Engineer: The binder covers a surface of helices and loops on a DUF218 domain-containing protein from Rhodobacterales, where a hydrophobic patch adjoins many arginines and lysines.

The target sequence is: MTDAFILGAAVWPGEQPSPALERRVLHGAALYHAGEVSRLVCCGGVGKHGPSEAEVMARLLRAQGVPEAALVLEDRSTTTRENIAFGLAQSDAQEAIVLITDGYHAPRACATARALGVAALASCPHHKPRPRAYLREGGAWLKFLWWRGFGR

The starting minibinder is: SEFDKLSEEEKLKKMSEYFDEVFPKKFEENSKKAEEIVKKNPGFSGFETAFLHLIYAVEAFNQAVDDVAEKLIGDPPYEYNYDKNLNLD

Co-folded model of the target and the binder:
Amino acid sequence: MTDAFILGAAVWPGEQPSPALERRVLHGAALYHAGEVSRLVCCGGVGKHGPSEAEVMARLLRAQGVPEAALVLEDRSTTTRENIAFGLAQSDAQEAIVLITDGYHAPRACATARALGVAALASCPHHKPRPRAYLREGGAWLKFLWWRGFGR
Amino acid sequence: SEFDKLSEEEKLKKMSEYFDEVFPKKFEENSKKAEEIVKKNPGFSGFETAFLHLIYAVEAFNQAVDDVAEKLIGDPPYEYNYDKNLNLD
């Protein structure tokens, strides 16, 4: 039994998935249908636009033929740390988890999981990031170091 | 878009001009957030205070870059994971 956590990405106006949200969800659906994971934990609360990222993921996964019994929704998180911490509270994971996110983010996502005491491997859809992604990831690494260095 | 038809030099000029227009306000807003946290934490060292201000300055920069991208390039709203809540207490 392997749980995959689909890490949150933006919901765009009109309840539309951002391209990042959509590619992560489609990657998760492919892993599920290939039998590589047994449950998909949809992580992410309400950002700039509603509904929650988790709800939008669930809509897409249902459209991809993923049964409701394989879906777990964590719809309160607003950070990577919370995606993982709250997702763990919503799942029965007893083993290593799979983190589904973009390749540029995967190192910080895995470091976050490790810091929270869970073994994790990243599984990333193919994507060539825009320079803005690296700038934002740099800022997020500063916040990660603050958390790790000062416990906050 | 009309922006896409510009030469590289014209693109850089427009981006720089708009960045200069929006960044000072973003910086001021984010600096105030850092200052409020410092007020709540009188035990912060000079290093901690400086690091906190660095975090918020980088946030202001990223916010301004986002505004430039949305306004001039027509990029849709951001699609990446941001840590929206920063617990720095």

How do they meet?

Analyst: The binder's second helix lies against target L135, L142, W146 and F150, and its C-terminal loop reaches target W12, T78 and K143. Every structure and effect on binding here is a computational prediction, with nothing measured.

Engineer: The first trial is E79H, at a binder loop glutamate that rests against target P19. What happens?

Analyst: Predicted affinity falls, so E79 stays. The histidine only grazes target A9 and A10, and binder Y80 loses contact with target A133. An acid probably suits this basic surface better.

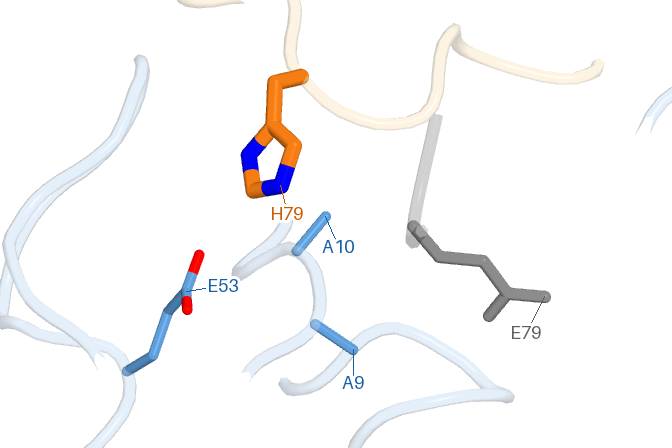
E79H near target A9, A10 and E53, with the old binder laid onto the new pose, the old side chain gray, the new one orange and target residues blue. Dashes in these pictures mark polar contacts in a single prediction; only those that persist from model to model count as bonds in the text.

Engineer: What about Y78D? That loop tyrosine only brushes target A10, W12, K48, R132 and R136.

Analyst: It is predicted to bind far better and becomes the best design so far. The backbone of D78 hydrogen-bonds to target A10 and S18, and the residue touches target A20 and forms a salt bridge with R130. Binder E79 gains a salt bridge to target R24, while binder Y80 trades target Y104 and A133 for A10. The loop seems to reseat itself, which could reflect the added charge or the removal of a bulky ring.

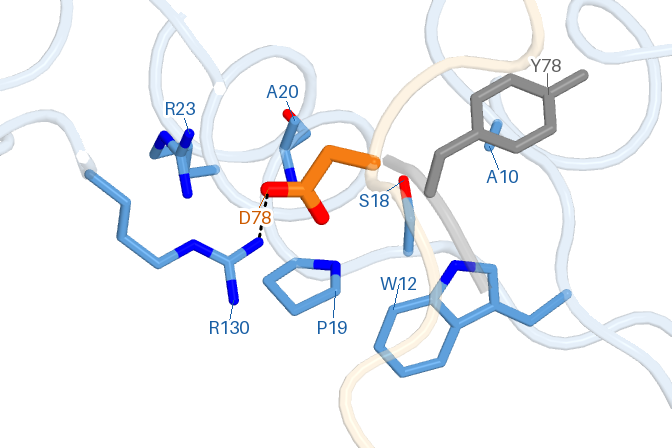
Y78D with target A10, S18, A20 and R130 among the surrounding residues.

Engineer: In the second helix, binder L52 lies against target W146. How does L52W fare?

Analyst: It is a far poorer predicted binder, and leucine stays. The tryptophan still touches target W146, but binder F44, F51 and I55 lose their contacts with target R152, F150 and L142, respectively. The larger ring likely wedges its neighbors away from the target.

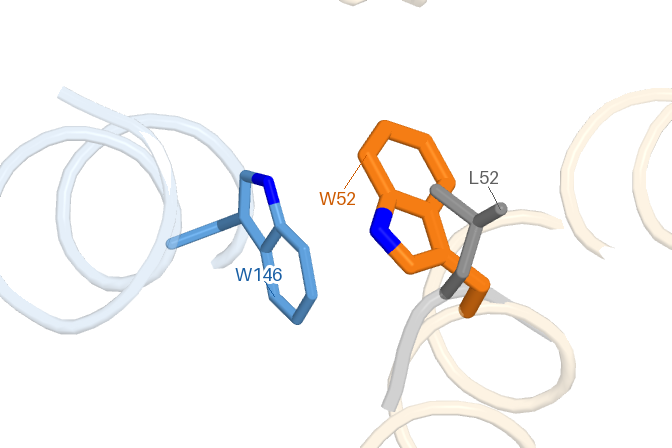
L52W beside target W146.

Engineer: Binder L88, near the end of the loop, touches target W146 and R152. What does L88F do?

Analyst: Predicted affinity is about the same, so the substitution is not kept. Phenylalanine meets the same residues, and its ring apparently adds little to what leucine supplies.

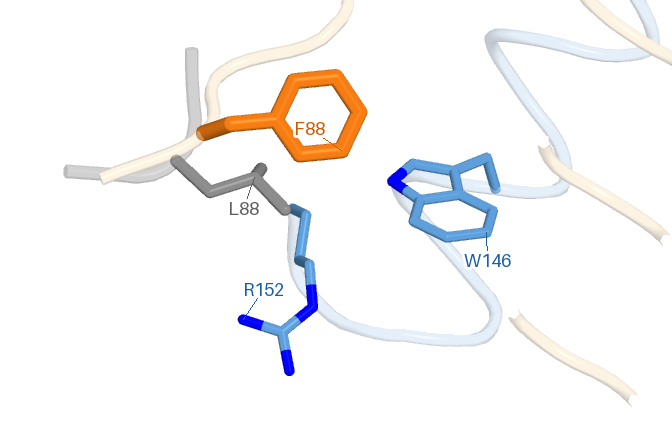
L88F with target W146 and R152.

Engineer: And E48Q? This binder helix glutamate sits against target W146 and F150 and forms a salt bridge with R152.

Analyst: It is predicted to stabilize the complex and is carried forward with Y78D. Glutamine keeps the aromatic contacts and gives up the salt bridge, while target R152 gains a hydrogen bond with binder N41. Binder D78 loses its bond to target S18. A neutral amide may be easier to bury beside aromatic rings than a carboxylate, which holds water tightly.

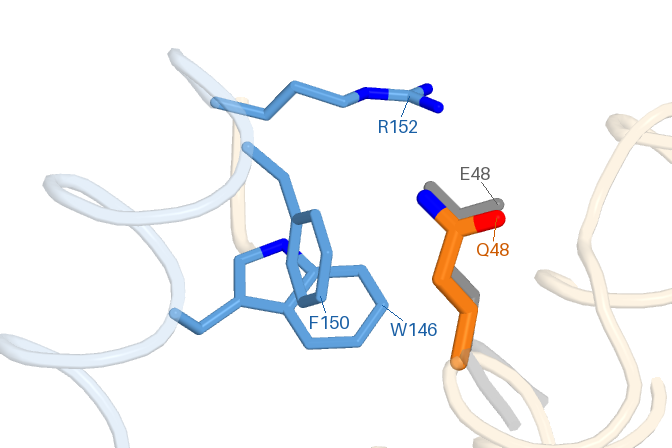
E48Q with target W146, F150 and R152.

Engineer: Binder K84, in the loop, hydrogen-bonds to the backbone of target V46 and touches T78. What comes of K84F?

Analyst: Predicted binding hardly moves, and lysine stays. The phenylalanine leans on target K143 instead, and binder F44 loses target R152. The gains and losses may cancel.

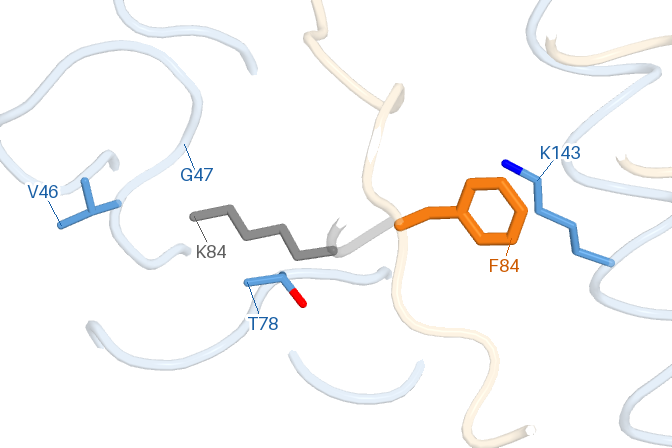
K84F with target V46, G47, T78 and K143.

Engineer: Its loop neighbor N85 makes only glancing contact with target T78, T79 and K143. What about N85D?

Analyst: It is predicted to bind about as well as the best design so far and is set aside. The aspartate skims target T79 and R81. Binder D83 gains hydrogen bonds to target T80 and K143 and a salt bridge with R108, so the contacts do not explain the lack of change.

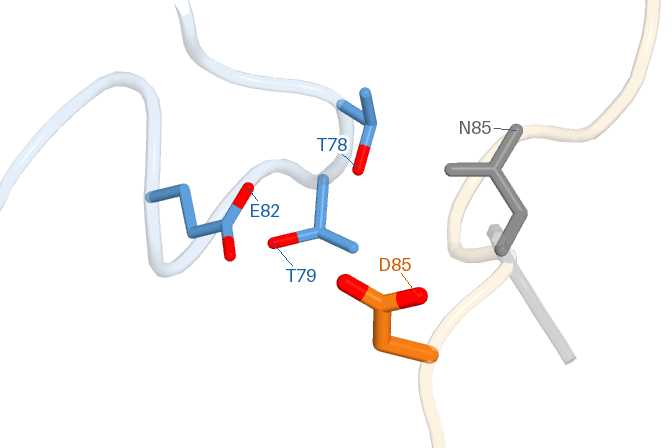
N85D near target T78, T79 and E82, with the old binder laid onto the new pose.

Engineer: N85K puts the opposite charge in place of that loosely engaged asparagine. Does it matter?

Analyst: Predicted affinity stays level, and the substitution is dropped. The lysine finds no lasting partner on the target and probably faces solvent.

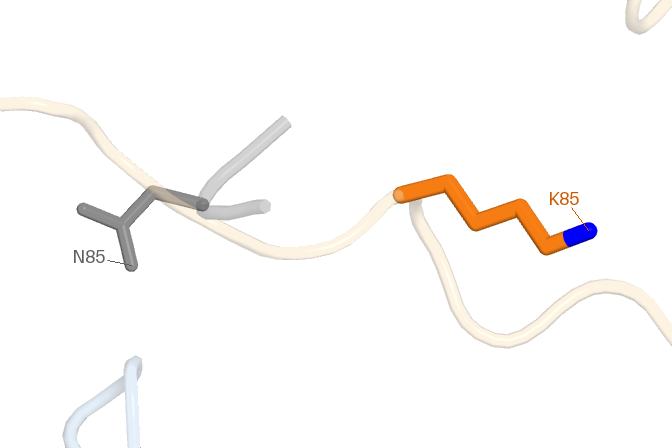
N85K, with the old binder overlaid on the new pose and no target residue close enough to draw.

Engineer: And an aromatic ring at the same position, N85Y?

Analyst: Again there is no clear change in predicted binding, so N85 remains. The tyrosine holds no steady contact, although binder L86 now reaches target W146. With an acid, a base and a ring all tolerated, this side chain seems to contribute little.

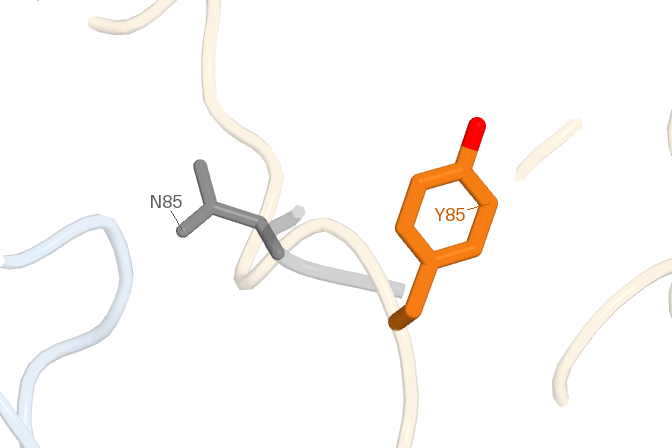
N85Y, with the old binder overlaid on the new pose and no target residue within drawing range.

Engineer: Binder N81, also in the loop, has no consistent target contact in the best design so far. How does N81Y do?

Analyst: It is an equivalent predicted binder and is not adopted. The tyrosine lies against target R136, but that contact may be too exposed to count for much.

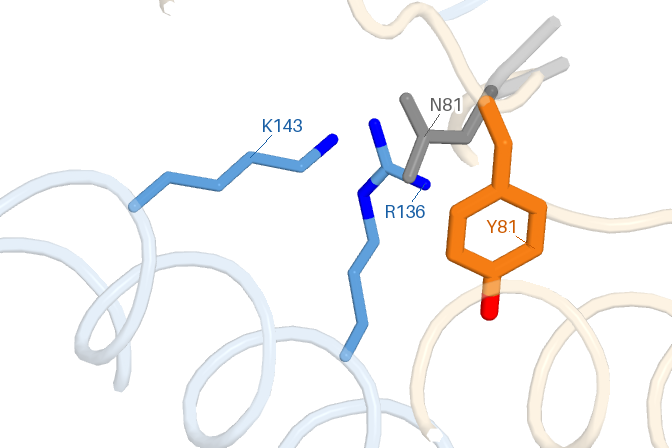
N81Y with target R136 and K143.

Engineer: Binder L86 rests against target K143 from the loop. What is the effect of L86E?

Analyst: Predicted affinity rises, and the substitution joins Y78D and E48Q. Glutamate keeps the contact with target K143, adds a salt bridge to it and touches T79. Hydrogen bonds also appear from binder D78, E79 and L88 to target S18, Y104 and W146, respectively. Its carbon stem can lie along the lysine while its tip pairs with the charge, which plausibly steadies the whole loop.

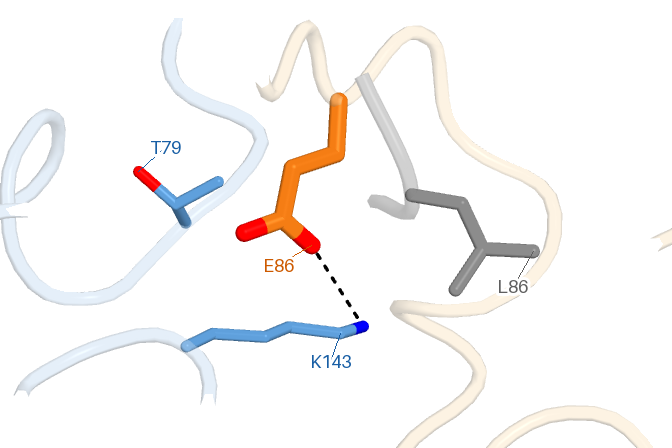
L86E with target T79 and K143.

Engineer: Back in the helix, binder N62 touches target L135 and hydrogen-bonds to its backbone. What does N62E give?

Analyst: The predicted stability of the complex is essentially unchanged, so asparagine stays. Glutamate still touches target L135 but lacks the hydrogen bond. Binder F61 and V65 now meet that leucine too, perhaps compensating.

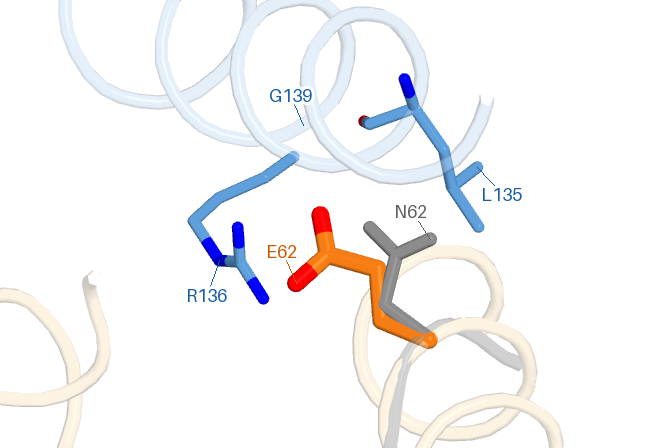
N62E with target L135, R136 and G139.

Engineer: Binder K84 now touches target G47 and T78 and forms a salt bridge with E53. How does K84Y compare?

Analyst: It is predicted to bind about equally and is not kept. The tyrosine lies against target R136 and hydrogen-bonds to it. As with phenylalanine, this position seems able to swap partners at little cost.

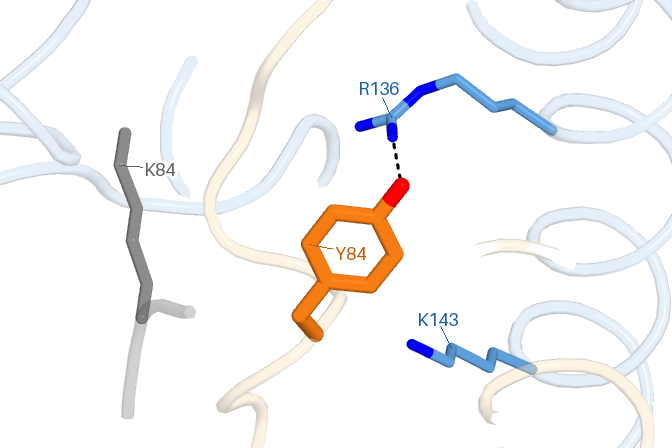
K84Y near target R136 and K143, with the old binder laid onto the new pose.

Engineer: Binder D78 now bonds through its backbone to target A10 and S18, touches A20 and pairs with R23. What happens with D78I?

Analyst: Predicted affinity holds roughly steady, and aspartate is retained. Isoleucine contacts target R132 instead. Binder E79 loses its salt bridge to target R24, while binder E70 gains one to target R132, and several backbone hydrogen bonds rearrange. The charge at position 78 thus looks dispensable here. The large predicted gain from Y78D may owe more to removing tyrosine, though other positions have changed since that trial.

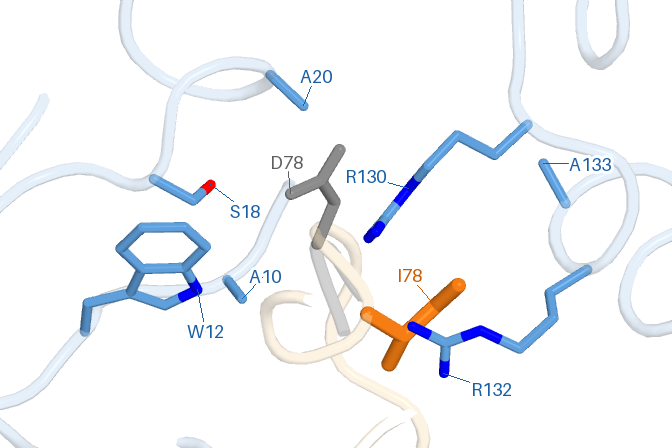
D78I with target A10, S18, A20, R130 and R132 among the surrounding residues.

Engineer: Binder F47, in the helix, sits against target F150. What about F47L?

Analyst: Predicted binding is much the same, and phenylalanine stays. Leucine makes no stable target contact, while binder F61 picks up target L135. The ring at 47 is probably peripheral.

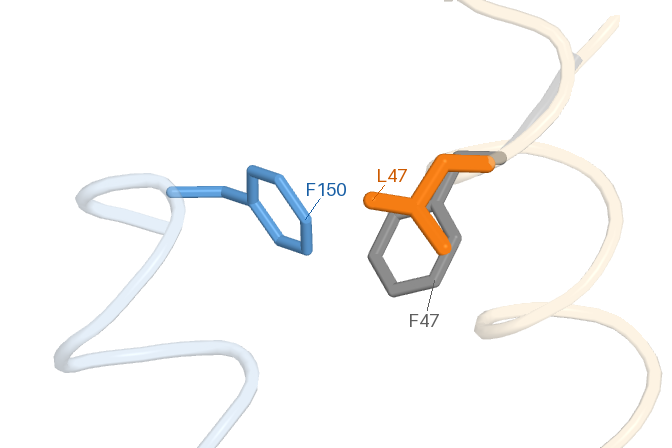
F47L beside target F150.

Engineer: Which design is best overall?

Analyst: The one carrying Y78D, E48Q and L86E. It is predicted to bind far better than the start, and its interface is modelled with confidence.

Its sequence is: SEFDKLSEEEKLKKMSEYFDEVFPKKFEENSKKAEEIVKKNPGFSGFQTAFLHLIYAVEAFNQAVDDVAEKLIGDPPDEYNYDKNENLD

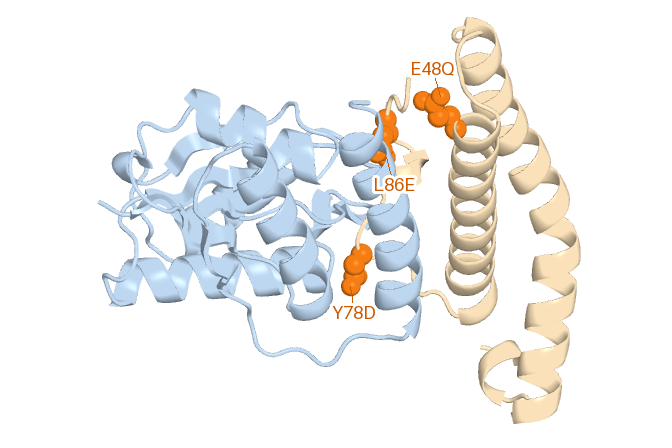
The whole final complex, with the target pale blue, the binder pale orange and the side chains from E48Q, Y78D and L86E as orange spheres.

Engineer: So what does this target want from a binder?

Analyst: The predictions favor a helix that fits closely over target L142, W146 and F150, using hydrophobic binder residues F51, L52, I55 and V58. Of these, only position 52 is varied, and leucine does far better there than tryptophan. At binder position 48, beside the target's aromatic rings, neutral glutamine is preferred to glutamate even at the cost of a salt bridge.

Around that patch, the predictions favor acids facing the target's basic residues, notably binder E86 at target K143 and binder E79 near target R24. Binder E59, D66 and D75 also form modelled salt bridges, though no trial tests them. Position 78 accepts aspartate or isoleucine, and the substitutions tried at binder positions 47, 62, 81, 84, 85 and 88 make little predicted difference, even when they add contacts. What the predictions disfavor in the binder is tryptophan at 52, tyrosine at 78 and histidine in place of the acid at 79.